Side-chain substitutions in an antibody Fv designed against a Nocardia heme-binding protein

The target was a heme-binding protein from Nocardia, with this sequence: MVLTLDEAHAISARIRSRAAKLGARVTVAVVDEGGHVRVLDRMDGAPPLSARIAPAKAAGVALFHRDGGELQQLQKAWPALFDRIDRLSPAPIVVGAGSRLIRRDGVVLGAVAVSGGRPEQDDECAEFGLATSRSTPDAA

The starting Fv, numbered sequentially along each chain, was: VH: EVQLVESGGGLVQPGGSLRLSCAASGFTLSDYYIHWVRQAPGKGLEWVASIKKIFGLIYYADSVKGRFTISADTSKNTAYLQMNSLRAEDTAVYYCARNLSDSSPYAIGYWGQGTLVTVSS VL: DIQMTQSPSSLSASVGDRVTITCRASQSISGSVAWYQQKPGKAPKLLIYSTYNLQSGVPSRFSGSRSGTDFTLTISSLQPEDFATYYCQQTNWNGIVTFGQGTKVEIK

Predicted structure:
Amino acid sequence: MVLTLDEAHAISARIRSRAAKLGARVTVAVVDEGGHVRVLDRMDGAPPLSARIAPAKAAGVALFHRDGGELQQLQKAWPALFDRIDRLSPAPIVVGAGSRLIRRDGVVLGAVAVSGGRPEQDDECAEFGLATSRSTPDAA
Amino acid sequence: EVQLVESGGGLVQPGGSLRLSCAASGFTLSDYYIHWVRQAPGKGLEWVASIKKIFGLIYYADSVKGRFTISADTSKNTAYLQMNSLRAEDTAVYYCARNLSDSSPYAIGYWGQGTLVTVSS
Amino acid sequence: DIQMTQSPSSLSASVGDRVTITCRASQSISGSVAWYQQKPGKAPKLLIYSTYNLQSGVPSRFSGSRSGTDFTLTISSLQPEDFATYYCQQTNWNGIVTFGQGTKVEIK
């Protein structure tokens, strides 16, 4: 079971739609289970650094199998570990809000991350991007 | 298969102490968030404390901070809630609970049956 | 601290009705909301996790949604087994867990 490119694009599109509704300009990164980029979409007006931060947040989530919020708690508890682990990763790791695992039927397929808004906005966008077809998205 | 069984509830005087136990089976307790959640008679749910032993993460509600201590014994696969300086408002059914999964660590997927603590003269 | 305010505190409905329960966070949160059903004398049961996701074994008539700090549980067509009390729950990423006050759904 793998994350397809079409699925990654669909996640990014939902995220960018929610970001626009919130008035945020963001970068979306979708990575596979190894933390390698499948999609990197920077909205017009998103801060340039967000294009580097989003994939780094997604890689951390994918490689640790933990959402960004839990990674923040682990980093507080074990800061020296995170200093060392970052260098061992195939890509840079950033810990922060707005990053979440992509799962299907209990299997981790990768991760998504959002950067460029406030932490709460980034996280709301990531959460919305992963909503299932059975969930009711917000009405426009 | 996942089971949580609370014990140690009972009648205690104000200012007294009580230790609750949560025996886990079907999973390794130290690998998961274990929560204590209480419900006073006729009232809603109130979170009390959480532990994820393997990472050394412990959290308390402000209402119990300094009075209650959550702990876990990995050799017995059991979590504990030591309750000191008990007050009448601590009267409740106390549930032990576990998070749903590693990828959904903050949703509570499994609950015990509860144990009643009554604090009165 | 984040407070979760549920509304309504109770409601009466008939089988087949669409029921909507709302939780409002007191401020913007970095986290998600779970929804629980509780029947008298029983422990709560998880319905929705991560704001939108239906827990395994929960009927598809249950759904979750969000708009900013407002989180909603919807039952599209109420069934006899759905008369219960419902709670929302959030975790801010500092590890603090907060429940809403509860919404009792009663038969009309």
């Amino acid at each position: 079971m793998v994350l397809t490119l079409d699925e990654a694009h669909a996640i990014s599109a939902r995220i960018r739609s929610r970001a626009a509704k919130l008035g945020a300009r963001v970068t979306v990164a979708v990575v596979d289970e190894g933390g390698h980029v499948r999609v990197l979409d920077r909205m017009d007006g998103a801060p340039p650094l967000s294009a580097r931060i989003a994939p780094a947040k997604a890689a951390g989530v994918a490689l640790f199998h933990r959402d960004g919020g839990e990674l923040q708690q682990l980093q507080k508890a074990w800061p020296a570990l995170f200093d060392r682990i970052d260098r061992l990763s195939p890509a840079p790791i950033v810990v922060g809000a707005g990053s979440r695992l992509i799962r299907r039927d209990g299997v981790v397929l990768g991760a998504v991350a959002v950067s460029g808004g406030r932490p709460e906005q980034d996280d709301e966008c990531a959460e919305f991007g992963l909503a299932t077809s059975r969930s009711t998205p917000d009405a426009a | 298969e996942v089971q949580l069984v609370e014990s140690g509830g009972g009648l205690v005087q104000p200012g007294g102490s009580l230790r609750l136990s949560c025996a886990a089976s079907g999973f390794t307790l130290s690998d998961y968030y274990i929560h204590w959640v209480r419900q006073a008679p006729g009232k809603g749910l109130e979170w009390v404390a959480s532990i994820k032993k393997i990472f050394g993460l412990i959290y308390y509600a402000d209402s119990v901070k300094g009075r209650f201590t959550i702990s876990a014994d990995t050799s017995k696969n059991t979590a504990y809630l030591q309750m000191n300086s008990l007050r009448a408002e601590d009267t409740a059914v106390y549930y032990c609970a576990r998070n749903l999964s590693d990828s959904s660590p903050y949703a509570i997927g499994y609950w015990g049956q509860g144990t009643l603590v009554t604090v009165s003269s | 601290d984040i407070q979760m305010t549920q509304s309504p505190s109770s409601l009466s409905a008939s089988v087949g009705d669409r029921v909507t329960i709302t939780c409002r966070a007191s401020q913007s949160i970095s986290g998600s909301v779970a929804w629980y059903q509780q029947k008298p004398g029983k422990a709560p049961k998880l319905l929705i996790y991560s704001t939108y996701n239906l827990q395994s074994g929960v009927p598809s008539r249950f759904s979750g949604s969000r708009s900013g700090t407002d989180f909603t549980l919807t039952i599209s067509s109420l069934q006899p087994e759905d008369f219960a009390t419902y709670y929302c729950q959030q975790t801010n990423w500092n590890g603090i867990v907060t429940f809403g006050q509860g919404t009792k759904v009663e038969i009309k």

All structures and outcomes reported here were computed, and none was measured.

The first variant combined VH Y33W in CDR-H1 with VH I54V in CDR-H2, where the original residues only grazed target E70 and W78, respectively. It was predicted to outperform the starting design and became the parent sequence. W33 formed a hydrogen bond to target E70, while V54 stayed marginal and VH F55 lost its packing against target W78. The indole NH, a good donor for a carboxylate, plausibly explained the gain, although neither substitution was tested alone.

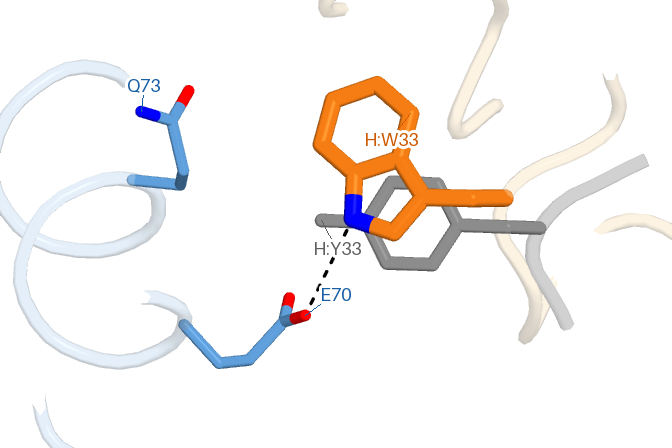
VH Y33W near target E70 and Q73, with the old side chain gray, the new one orange and target residues blue. Throughout, dashed lines are the polar contacts of just the one model drawn; a bond that most other predictions lack is treated as absent in the text.

VH F55R replaced a CDR-H2 ring that lay against target R66, E70 and L74. Relative to the parent sequence, predicted binding was far weaker. R55 found no stable contact and the pose shifted, costing VH K52 its salt bridge to target E70 and VH Y59 its hydrogen bond to target Q73. A cation was probably ill suited to a site flanked by a leucine and an arginine.

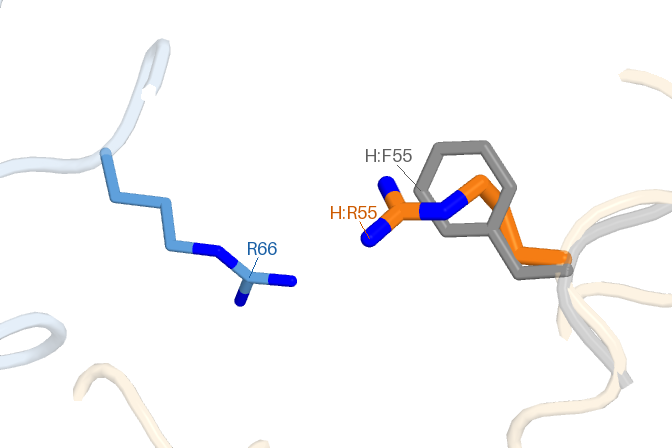
VH F55R near target R66, with the old binder superimposed on the new pose.

VH F55R was then paired with VH S103R, replacing both that ring and a CDR-H3 serine resting on target L101 and R103. The pair yielded a binder expected to grip the target far less firmly than the parent sequence. No reliable pose emerged, so contacts could not be interpreted, though F55R alone had already caused a large loss.

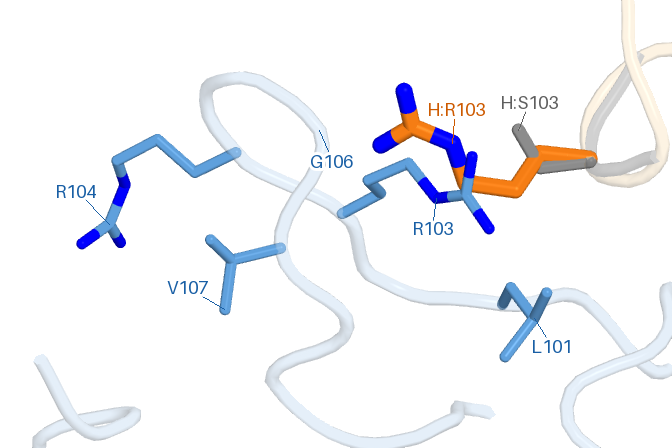
VH S103R near target L101, R103, R104, G106 and V107, with the variant superimposed on the earlier design's pose.

VH V54I restored isoleucine where valine had brushed target W78, and the accompanying VH S101D changed a CDR-H3 serine with no stable contact. For predicted binding, the combination was beneficial, and it became the parent sequence. I54 made no persistent contact, and D101 lightly touched target R103. Attraction between these opposite charges was a plausible but unisolated cause.

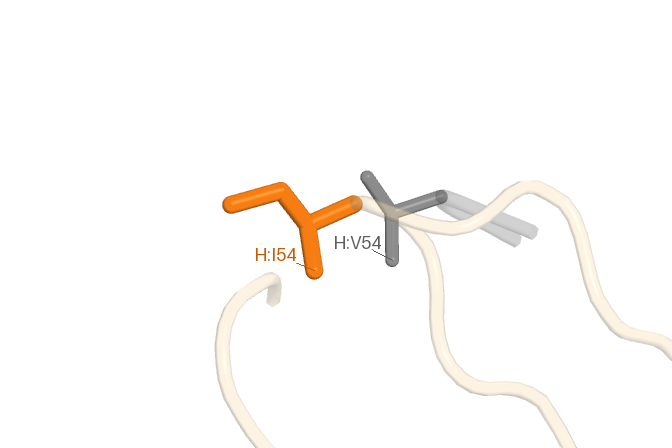
VH V54I, with no target residue close enough to be drawn.

The next variant carried VH P105F in CDR-H3 and VL G95L in CDR-L3. The proline had packed against target D67, and the glycine had skimmed target Q73. Modelled binding was on par with that of the parent sequence, which was retained. F105 lay on target G69, L95 lay on G69 and Q73, and VL S32 gained a hydrogen bond to target E127. These added contacts brought no net benefit.

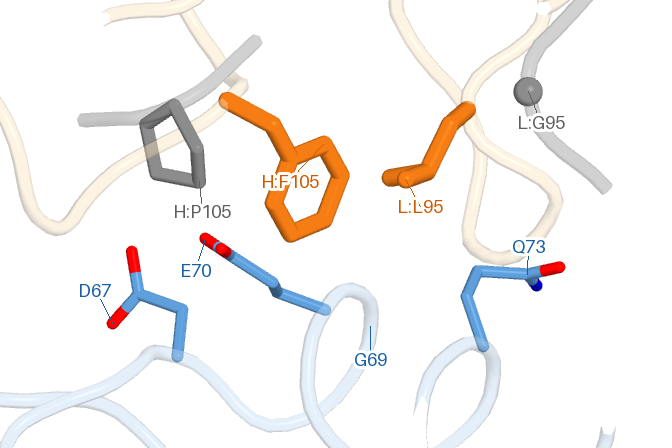
VH P105F and VL G95L near target D67, G69, E70 and Q73.

VL Y52H altered a CDR-L2 tyrosine that hydrogen-bonded to target R18 and covered E127, F128 and A131. This binder was predicted to underperform the parent sequence and was set aside. Histidine kept the packing but lost the bond to R18, suggesting that the longer reach of the tyrosine hydroxyl mattered.

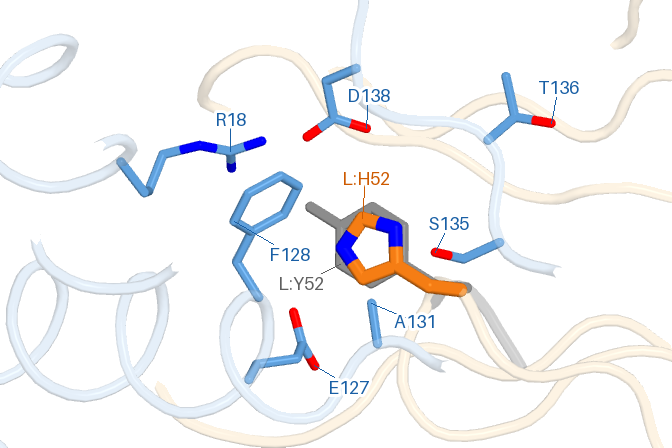
VL Y52H near target R18, E127, F128, A131, S135, T136 and D138.

VL G95P placed proline at the glycine that skimmed target Q73. Against the parent sequence, computed binding was equivalent, and the glycine was kept. P95 packed against Q73, and VH Y106 gained hydrogen bonds to target E70 and the G69 backbone. The contacts did not explain the absence of a gain.

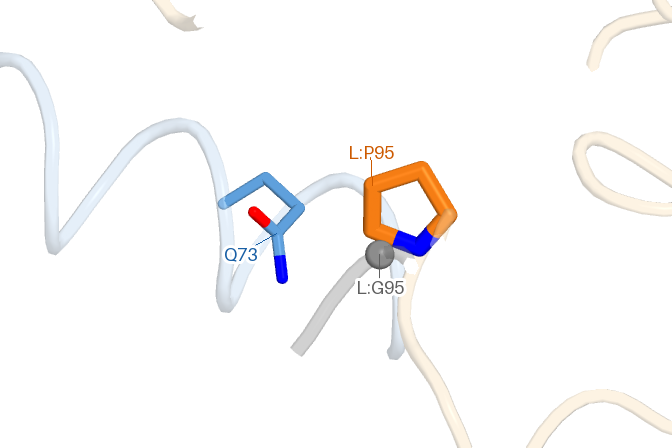
VL G95P near target Q73.

VH P105F was next made alone, again removing the proline that rested on target D67. It yielded a binder predicted to hold the target more firmly, and this became the parent sequence. F105 spread over target G69, E70 and Q73, VH F55 reached target A77, and VL S32 hydrogen-bonded to target R100 and E127, although VL S30 left target D123. The ring probably suited the flat helical surface exposed at a glycine. In the earlier pairing, VL L95 may have cancelled this benefit by competing for G69 and Q73.

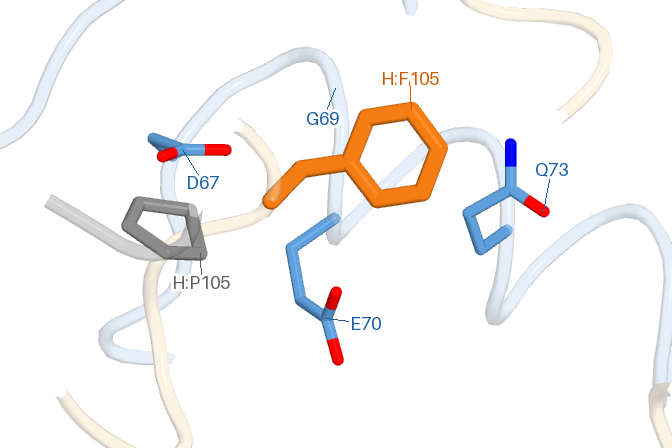
VH P105F near target D67, G69, E70 and Q73.

VH S104H enlarged a CDR-H3 serine in light contact with target D67, E70 and R103. The substitution was harmful to predicted binding and was not kept. H104 retained only a glancing contact with D67, perhaps because the ring fitted poorly where a small hydroxyl had sat among charged groups.

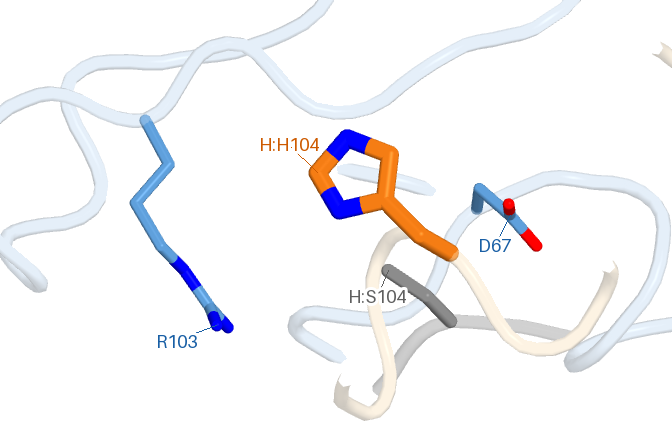
VH S104H near target D67 and R103.

VH I54L changed the branching of a residue that only grazed target W78. Expected binding matched that of the parent sequence, which stayed in place. L54 grazed target R66 instead, consistent with a peripheral position that contributed little.

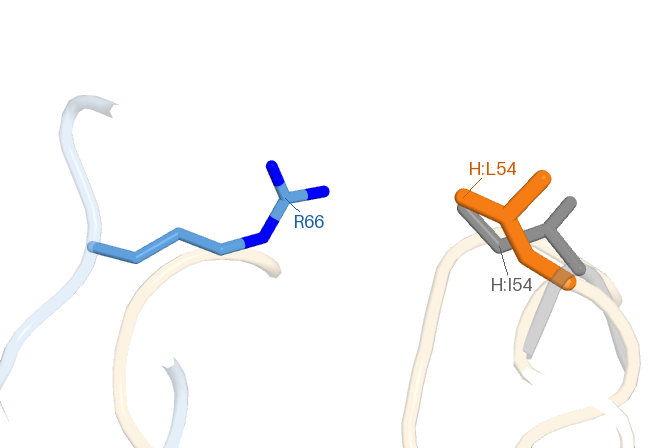
VH I54L near target R66.

VH S103R was then assessed alone, replacing a serine that hydrogen-bonded to target R103 and, backbone to backbone, to target D67. The binder was predicted to perform like the parent sequence and was not adopted. The arginine preserved the backbone bond, bonded to the target H65 backbone and packed on L101, but repulsion from target R103 may have offset these additions. This tolerance, albeit in a later parent sequence, pointed to VH F55R as the main liability in the earlier double variant.

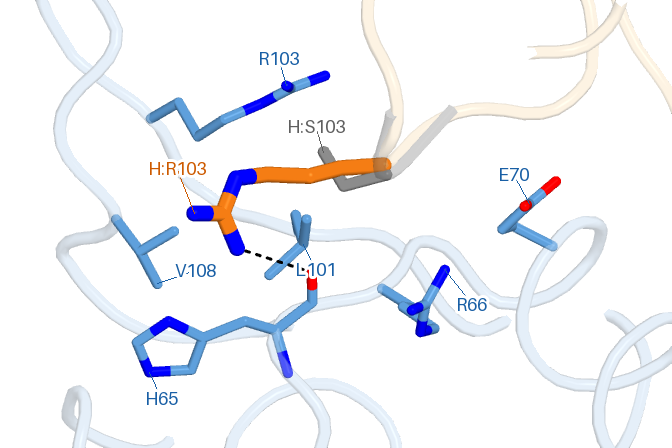
VH S103R near target H65, R66, E70, L101, R103 and V108.

VH S103N put a neutral amide in place of the same serine. Compared with the parent sequence, predicted binding was equivalent, and serine was retained. N103 kept the bonds to target D67 and R103, added one to the H65 backbone, and packed against R66 and L101. Since extra contacts did not help even without a charge penalty, the backbone bond shared by all three residues may have mattered more than the side chain.

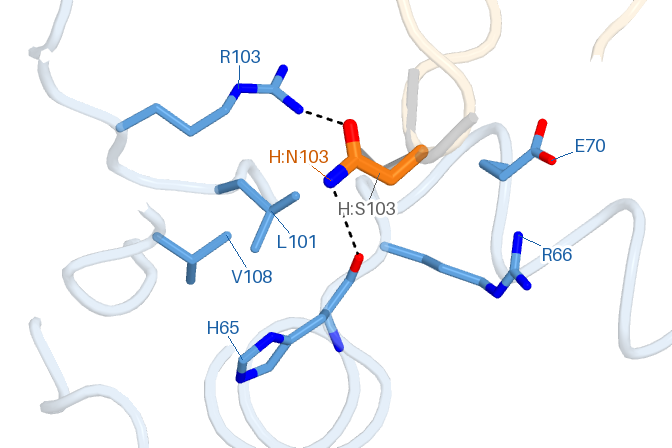
VH S103N near target H65, R66, E70, L101, R103 and V108.

VL N53R lengthened a CDR-L2 residue that lightly touched target L130, A131 and T132. The resulting binder was expected to grip just as firmly as the parent sequence, and it was not carried forward. R53 hydrogen-bonded to the L130 backbone, but such a bond at the edge of the interface may barely have repaid the cost of ordering a flexible side chain.

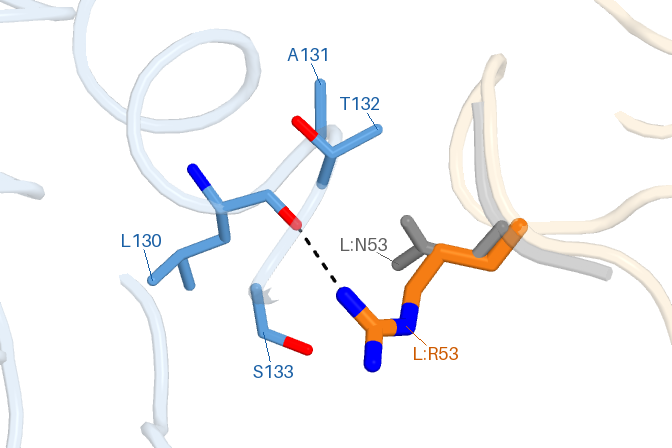
VL N53R near target L130, A131, T132 and S133.

VH K52A and VH F55H were introduced together in CDR-H2. The lysine had formed a salt bridge with target E70 while lying near R66, and the phenylalanine had covered target R66, E70, Q73, L74 and A77. The pair was severely harmful to predicted binding and was discarded. A52 made no stable contact. H55 hydrogen-bonded to target R66 and, through backbone, to W78, but packed only on L74, and VH W33, L57 and Y59 each lost contact with part of the same target helix. Both the missing charge pair and the reduced nonpolar surface could have contributed.

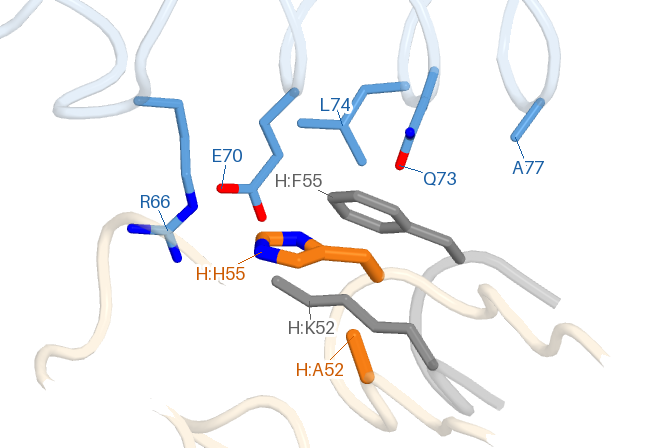
VH F55H and VH K52A near target R66, E70, Q73, L74 and A77.

VH Y59I and VL Y52N replaced a tyrosine in each chain. The former had hydrogen-bonded to target Q73 and K76, and the latter had bonded to target R18 while covering E127, F128 and A131. Modelled binding was far weaker than that of the parent sequence, which was retained. I59 had no stable contact, N52 touched only A131, and VL S32 lost its bonds to target R100 and E127. Neither shorter side chain could apparently replace a ring tipped with a hydroxyl, though their separate shares of the loss were unresolved.

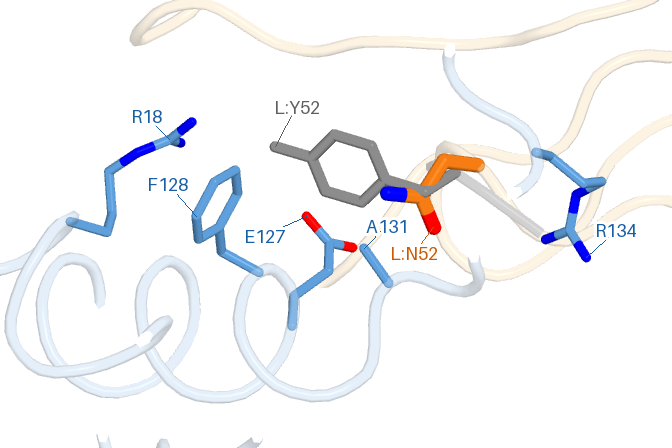
VL Y52N near target R18, E127, F128, A131 and R134.

VH I54F was combined with VL S32T in CDR-L1. The isoleucine had grazed target W78, and the serine had hydrogen-bonded to target R100 and E127. This binder was predicted to perform like the parent sequence and was not adopted. F54 packed against W78, whereas T32 kept only the bond to E127. A gain and a loss may have cancelled, or both may have been negligible.

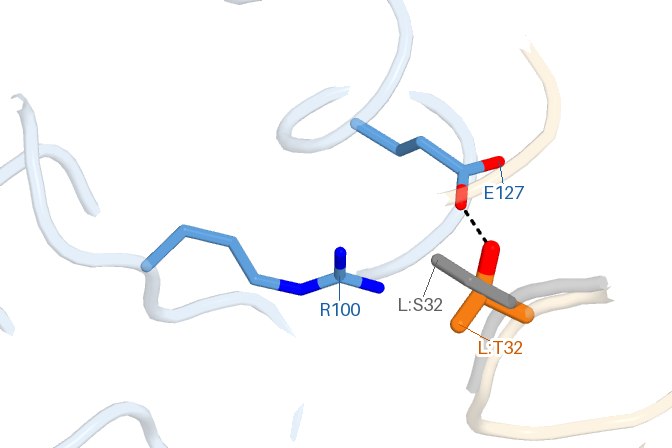
VL S32T near target R100 and E127.

The best design overall was therefore the one obtained by adding VH P105F alone. It differed from the starting Fv by VH Y33W, S101D and P105F, had a confidently modelled interface, and was predicted to bind far better. Its sequence was: VH: EVQLVESGGGLVQPGGSLRLSCAASGFTLSDYWIHWVRQAPGKGLEWVASIKKIFGLIYYADSVKGRFTISADTSKNTAYLQMNSLRAEDTAVYYCARNLDDSSFYAIGYWGQGTLVTVSS VL: DIQMTQSPSSLSASVGDRVTITCRASQSISGSVAWYQQKPGKAPKLLIYSTYNLQSGVPSRFSGSRSGTDFTLTISSLQPEDFATYYCQQTNWNGIVTFGQGTKVEIK

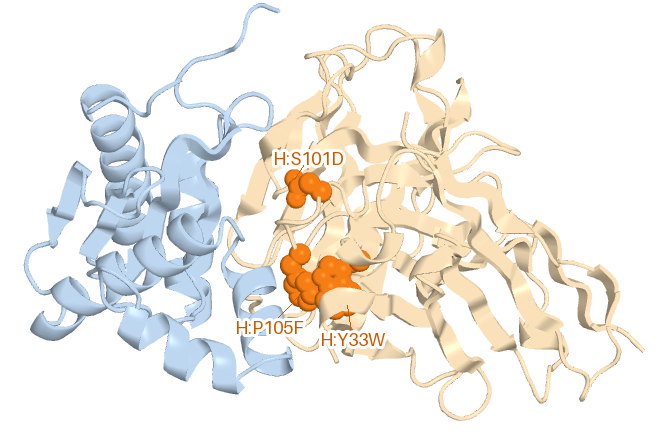
The final complex, with the target pale blue, the binder pale orange and side chains that differ from the start shown as orange spheres.

Taken together, the predictions favored aromatic coverage of the target helix spanning G68 to A77, with phenylalanines at VH 55 and 105 and hydrogen-bonding rings at VH W33 and Y59. Complementary charges accompanied this packing, as VH K52 paired with target E70 and, in the final model, VH D101 paired with target R103. Around target E124 to A131, they favored a tyrosine at VL 52 that could also reach target R18. The VL R66 salt bridges to target E124 and E127 and the VL W93 packing around target G68 and G69 were present in both the starting and final models but were never varied.

VH 54, VH 103, VL 53 and VL 95 tolerated substitution without clear benefit. The predictions disfavored arginine at VH 55, histidine at VH 104 or VL 52, leucine at VL 95 alongside VH F105, and the paired replacement of VH K52 and F55 or of VH Y59 and VL Y52.